Side-chain changes in a nanobody against a Methylobacterium DUF6894 protein

The target was a DUF6894 domain-containing protein from Methylobacterium.

Target sequence: MPRFFIDTFDSIVAIDDVGCELPDEAAVREVVRKTLADMLGAEHKGRPAAQYRAEVRDEAGRSILTASVLIVIDKAPERKAAEASEQRGS

Starting nanobody, numbered sequentially along the chain: EVQLVESGGGLVQPGGSLTLSCAASGFTFSSYNMAWYRQAPGKKRELVAGVIILGYTTYMDSVKGRFTISRDNAKNSVYLQMNSLRAEDTAVYYCAASYLGFSNPAYWGQGTLVTVSS

Here is the predicted structure of the unmutated complex.
Amino acid sequence: MPRFFIDTFDSIVAIDDVGCELPDEAAVREVVRKTLADMLGAEHKGRPAAQYRAEVRDEAGRSILTASVLIVIDKAPERKAAEASEQRGS
Amino acid sequence: EVQLVESGGGLVQPGGSLTLSCAASGFTFSSYNMAWYRQAPGKKRELVAGVIILGYTTYMDSVKGRFTISRDNAKNSVYLQMNSLRAEDTAVYYCAASYLGFSNPAYWGQGTLVTVSS
């Protein structure tokens, strides 16, 4: 089976010098997609943003795909619609 | 409150076999890649075998054909079957859990000693 190397980028950079054997790029895509999704699901401690990024290299060292997940949770804007309506109606 | 607890290490003769077990708790086991690492005295810790969340496995070259990693998500456990053991397999073996790949484990066990000696 071909070997793929999955580097990860969050608060630190982790270069994969071991790799894992997967049958094809479709399998690599599925592993990366599911793992990044699971990492976001586990990241629930009230952080306003989380980003996880992966880059996959083949045995020749070529980058064959990258993947990222990002979540940002912001406060809603203050409710100023009533003030804006008053300004327009004045 | 995350725990990885290894067991099954011991003294064995060359050519013999051992099964290591790692029981996990405190995290969603099925979402993590699981691996066995080993460290001999004076040497760097090295990946021996790994199994990712979709069940694909990888092995260091020197153990291919002799060692088999497996996982049981229902029991939150990972196993290493070690056959045809050699003196160079002597090390402390560690269970580890990782998000992607195997290069930066999030959690480590305390280790179990395997000694291969006549």

All structures and outcomes described here were predicted by computation, and none was checked by experiment.

The first candidate carried Y56→F in CDR2 and Y99→I in CDR3, and its predicted affinity fell below that of the start. Binder Y56 had rested against target L22, P23 and A27, and binder Y99 against target M39. One mutation removed a hydroxyl and the other an aromatic ring, but no reliable bound structure emerged to show which mattered.

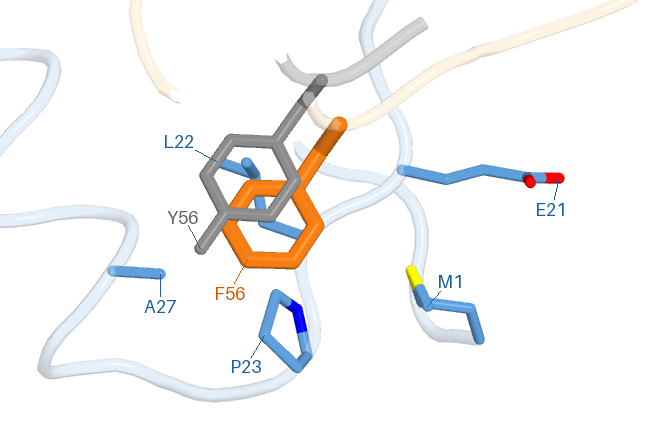
Y56→F near target L22, P23 and A27, with the old side chain in gray, the new one in orange and target residues in blue. In every panel, a dashed line is a polar contact in that particular model; the text goes by what most predictions agree on, which may be fewer bonds.

Pairing S31→I with Y56→V was also disfavored by the calculation. In CDR1, S31 had formed a hydrogen bond to target D38, which an isoleucine side chain cannot do, and valine offered much less surface than tyrosine to the patch around target P23. Either loss could have contributed, although the variant's placement was uncertain.

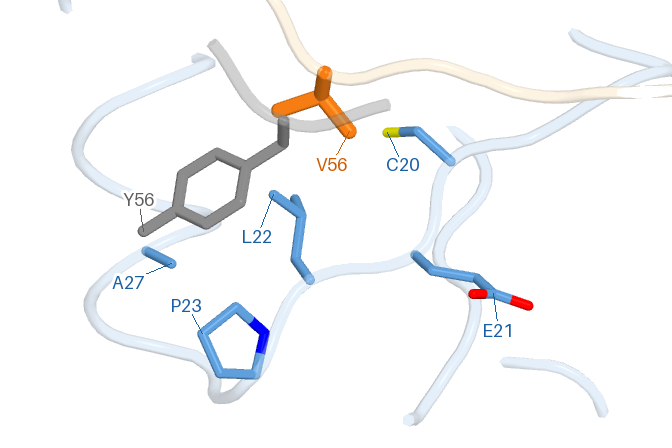
Y56→V beside target L22, P23 and A27.

The single mutation L54→N proved inferior by the score. This CDR2 leucine had lain against E30 and V31 on a target helix. The new complex could not be modelled with confidence, but a polar amide was probably a poor substitute for a hydrocarbon next to valine.

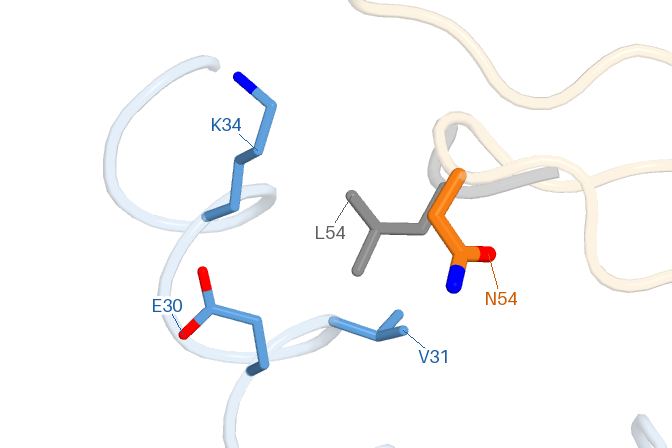
L54→N overlaid on the earlier pose, with target E30, V31 and K34.

With S31→Y alone, predicted affinity dropped. Tyrosine kept a hydroxyl but held it much farther from the backbone, so it may have been unable to reproduce serine's hydrogen bond to target D38. There was no dependable structure to confirm this.

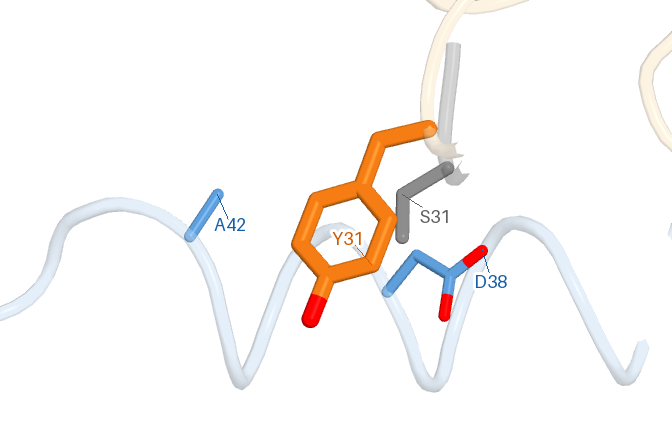
S31→Y near target D38 and A42.

The calculation disfavored I52→V together with L100→Y, leaving the start as the running best. In CDR2, I52 had touched target L22 and V31, while L100 in CDR3 had sat between target strand residues I6 and T8 and helix residues T35 and L36. Shortening one side chain and adding a bulky, polar-tipped ring at the other may have spoiled these largely nonpolar contacts, but the new arrangement was unresolved.

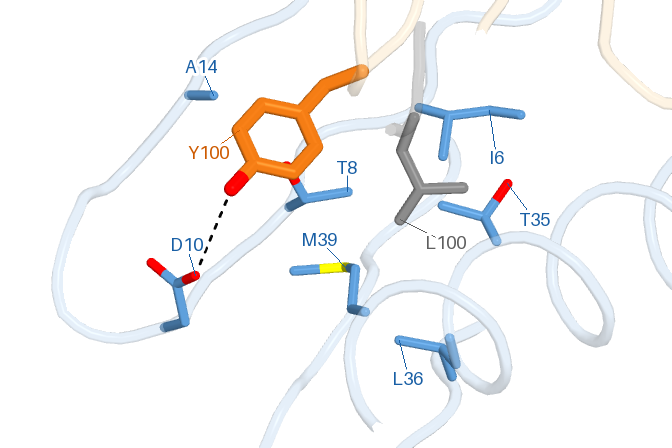
L100→Y among target I6, T8, T35 and L36.

The next candidate combined I52→L with S103→W, and predicted affinity rose sharply. Binder L52 kept the contact with target V31 and exchanged target L22 for C20. In CDR3, the serine's hydrogen bond to target D16 gave way to a broad ring lying against target I6, D16 and V18. Burying more nonpolar surface plausibly helped, though neither mutation was tested alone.

Elsewhere, binder L54 reached target K34, and binder Y56 gained contact with target V31 and a hydrogen bond to target E30. Binder S31 and T58 lost their bonds to target D38 and R3, respectively. Both mutations were carried forward in the new running best.

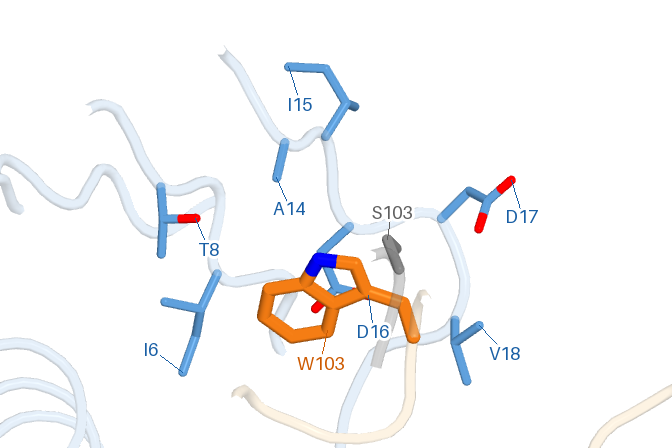
S103→W with target I6, D16 and V18.

Y99→W left predicted affinity about level and was not kept. Tryptophan touched target D38, M39 and A42, as tyrosine had in the running best, but lacked its hydrogen bonds to the target backbone. Among other shifts, binder S31 regained its bond to target D38 while binder Y56 and Y59 lost hydrogen bonds, so gains and losses may have cancelled.

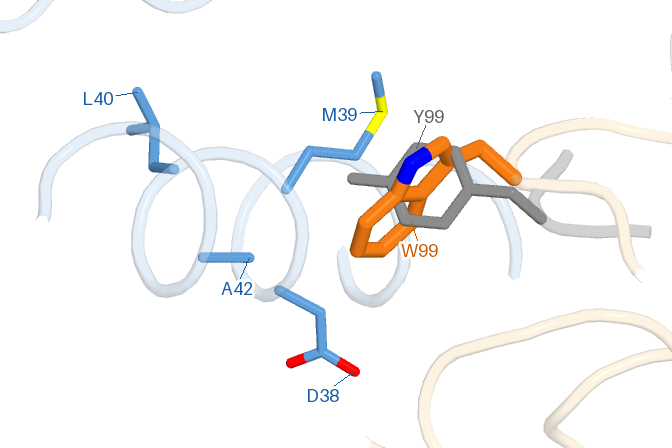
Y99→W beside target D38, M39 and A42.

L52→K was far inferior by the score. The leucine had contacted target C20 and V31, and burying a charge against such nonpolar neighbors usually costs favorable interactions with water. That was a likely cause, although the variant had no trustworthy binding pose.

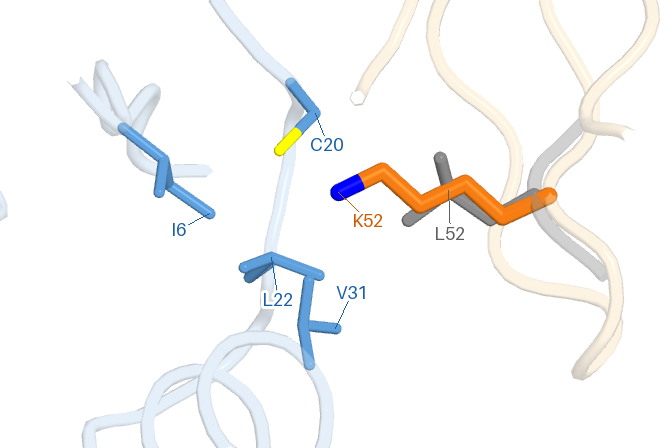
L52→K overlaid on the earlier pose, with target C20, L22 and V31.

Predicted affinity also fell steeply with L100→K. In the running best, this leucine lay against target T8 and M39, neither of which could balance a positive charge. The lysine variant could not be placed reliably, so a need for nonpolar character here remained an inference.

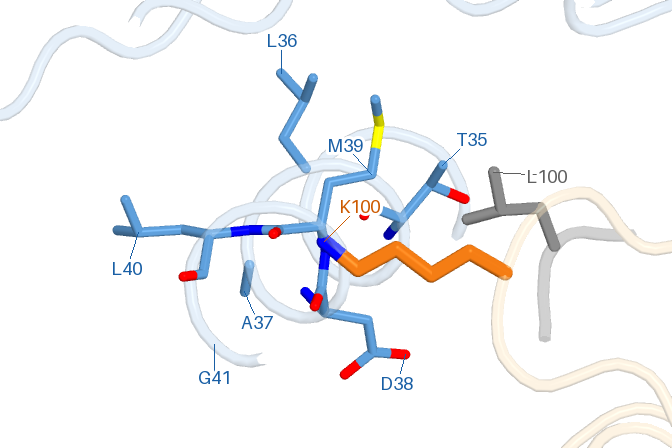
L100→K overlaid on the earlier pose, near target T35, L36 and M39.

The calculation strongly disfavored L52→Y and gave no convincing complex. The space beside target C20 and V31 had accommodated leucine, but tyrosine may have been too large and too polar at its tip. Together with the lysine result, this suggested a site suited to a medium-sized aliphatic side chain.

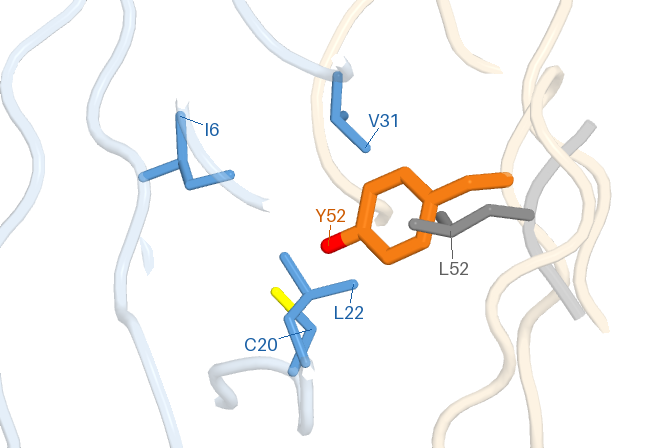
L52→Y among target I6, C20, L22 and V31.

A candidate bearing Y56→R and L100→Y was inferior by the score, and the nanobody adopted a different pose. Binder Y56 had covered target L22, P23, A27 and V31 and bonded to E30, whereas the arginine formed a salt bridge with target D10. Binder position 100 moved from target T8 and M39 to K34 and A37. The new contacts apparently did not make up for those abandoned.

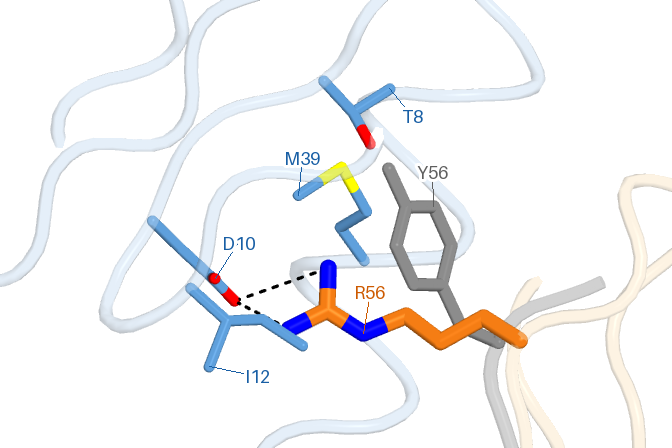
Y56→R near target D10, with the old binder overlaid on the new pose.

Combining L52→Y with Y99→F sent predicted affinity far down and left the binding geometry uncertain. Phenylalanine lacked the hydroxyl that had bonded to the backbone of target D38 and M39. However, replacing the leucine beside target C20 and V31 with tyrosine had already caused a large fall alone and could account for this one.

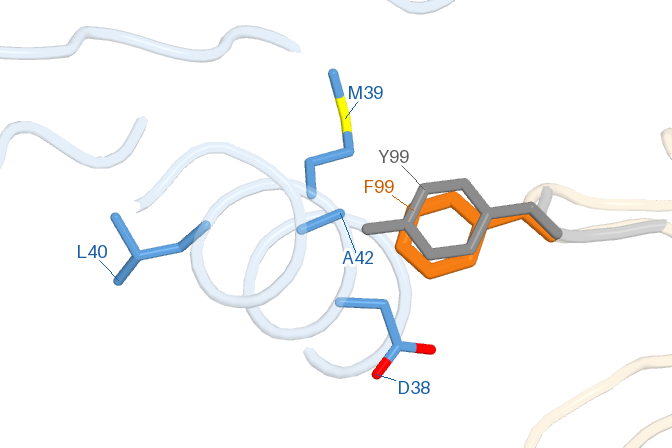
Y99→F overlaid on the earlier pose, with target D38, M39 and A42.

T58→H with L100→S was heavily disfavored by the calculation. In CDR2, T58 had touched target C20 and E21 and hydrogen-bonded to the latter's backbone. Histidine might have crowded that loop, while serine offered little to replace leucine against target T8 and M39. No credible pose emerged, and the two effects could not be separated.

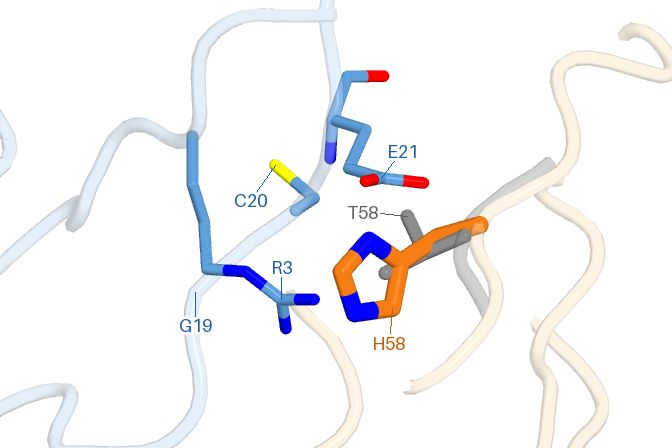
T58→H overlaid on the earlier pose, near target R3, C20 and E21.

The pair Y56→K and L100→W came out far inferior by the score. The nanobody again sat differently: the lysine left the patch around target P23 for a salt bridge with target D10, and the tryptophan met target K34 and A37 instead of T8 and M39. As with the arginine candidate, gaining an ion pair was no guarantee of a better interface.

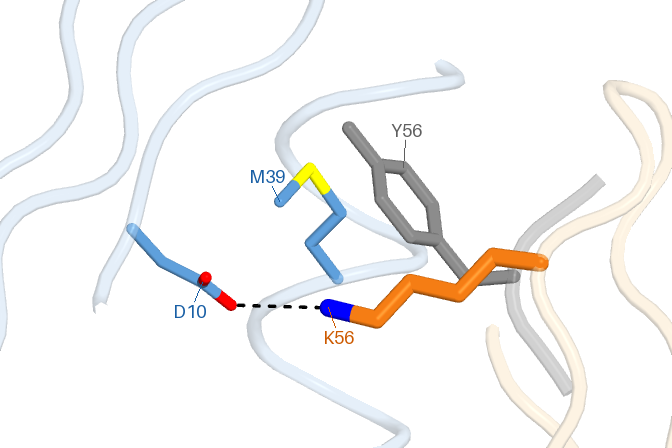
Y56→K near target D10 and M39, with the old binder overlaid on the new pose.

T58→N plus W103→K made little difference to predicted affinity, and the running best stood. Asparagine preserved threonine's contacts with target C20 and E21, including the backbone hydrogen bond. Lysine stayed against target D16 and traded the ring's contacts with target I6 and V18 for a salt bridge to D17. The pose shifted, restoring the bond from binder S31 to target D38 but separating binder L52 from target V31. The acidic target loop may explain why a positive charge was tolerated here.

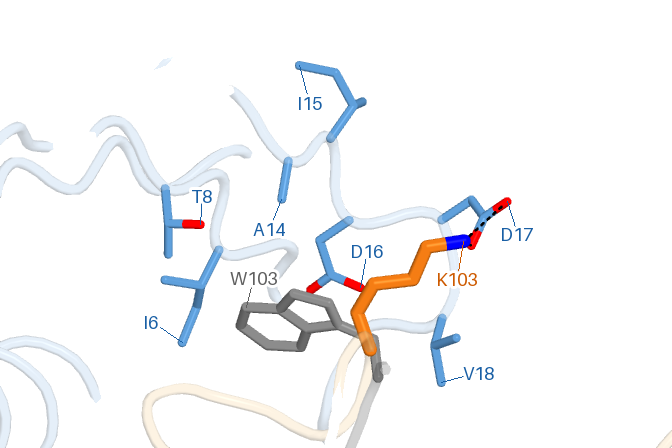
W103→K beside target D16, D17 and V18.

On its own, Y99→F was roughly tied with the running best and was not retained. The ring still touched target M39 and A42, despite losing target D38 and the backbone hydrogen bonds. Those bonds therefore seemed dispensable, which further implicated L52→Y in the earlier pairing.

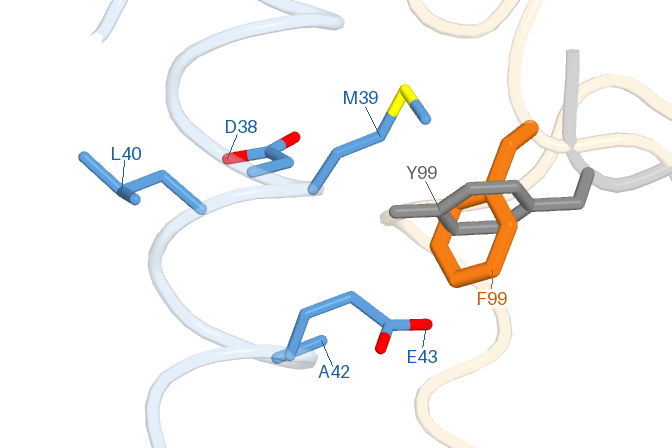
Y99→F with target D38, M39 and A42.

When Y99→R was joined by L100→F, predicted affinity rose, and both entered the running best. Arginine kept only the contact with target M39. Phenylalanine extended leucine's contacts with target T8 and M39 to include I6, T35, L36 and A54, spanning strands and helix. Fuller occupation of this mostly nonpolar pocket was a plausible explanation, though no candidate isolated it. Binder S31 and L52 also regained target D38 and L22, respectively, while binder Y56 and Y59 lost hydrogen bonds.

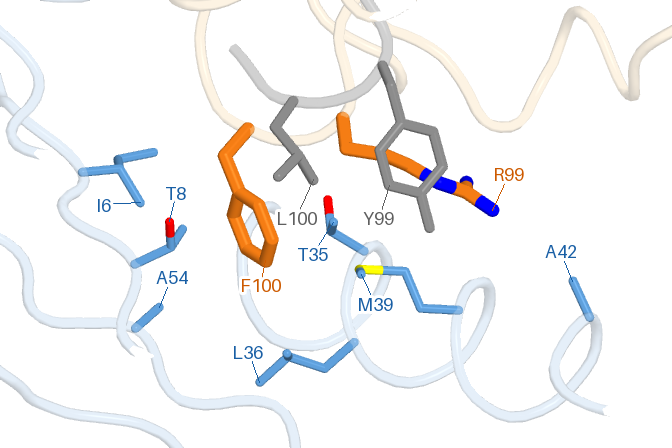
L100→F and Y99→R with target I6, T8, T35, L36, M39 and A54.

W103→Y was superior by the score and became part of the running best. Tyrosine preserved the hydrogen bond that tryptophan by then made to the backbone of target I6, along with its contacts to target A14, D16 and V18. It also settled against target I6 and I15, suggesting that the smaller ring fitted more closely between strand and loop.

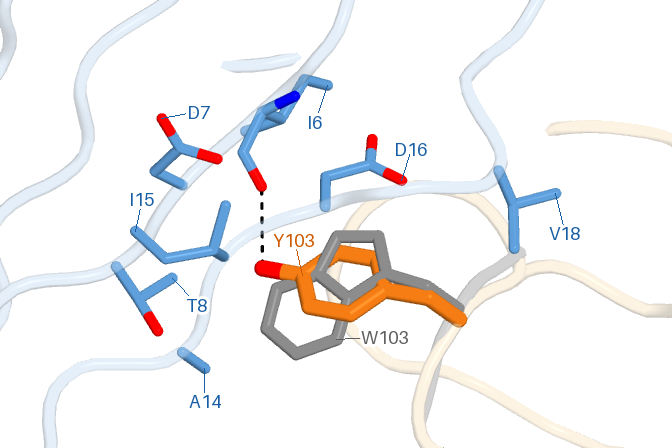
W103→Y among target I6, A14, I15, D16 and V18.

L54→F brought a large fall in predicted affinity and was not kept. Leucine had fitted against target E30, V31 and K34, and a rigid ring may have been too bulky for that helix surface, though no reliable structure showed it. Since asparagine had also been disfavored here, both shape and nonpolar character seemed to matter.

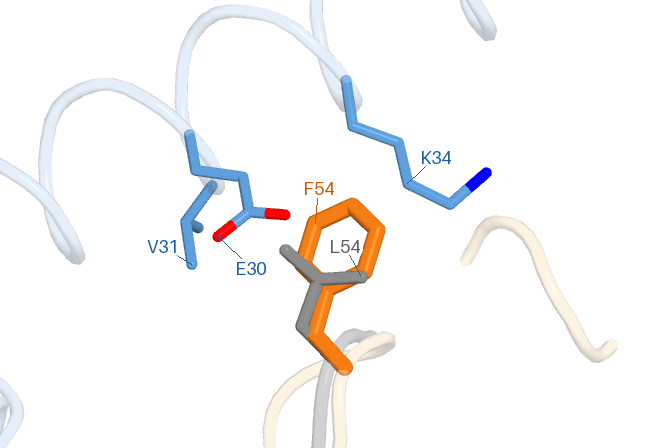
L54→F overlaid on the earlier pose, with target E30, V31 and K34.

The best design overall carried I52→L, Y99→R, L100→F and S103→Y. It was far superior to the start by the score, and its interface was predicted with confidence.

Final sequence: EVQLVESGGGLVQPGGSLTLSCAASGFTFSSYNMAWYRQAPGKKRELVAGVLILGYTTYMDSVKGRFTISRDNAKNSVYLQMNSLRAEDTAVYYCAASRFGFYNPAYWGQGTLVTVSS

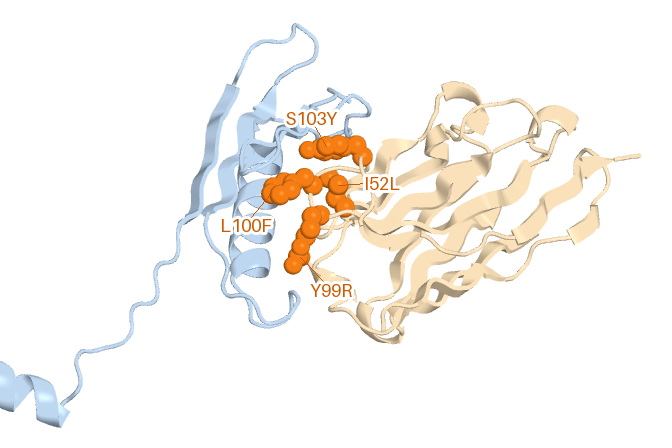
The final complex, with the target in pale blue, the binder in pale orange and side chains that differ from the start as orange spheres.

For this target, the predictions favored a largely nonpolar interface carried by CDR2 and CDR3. In CDR2, that meant leucines at 52 and 54 around target V31, with tyrosine at 56 over target L22, P23 and A27. In CDR3, it meant phenylalanine at 100 in the pocket between the target's strands and helix, and tyrosine at 103, combining ring contact with a backbone hydrogen bond. Small polar residues at binder positions 31 and 58 supplied hydrogen bonds to target D38 and the backbone of target E21, while binder position 99 accepted several large side chains.

The predictions argued against lysine at binder positions 52 and 100, aromatic rings at 31, 52 and 54, and asparagine at 54. Every candidate that replaced binder Y56 was also disfavored, though each carried a second mutation. Added positive charge was best kept out of the nonpolar sites and appeared tolerable only at binder position 99 or at 103, beside the target's acidic loop.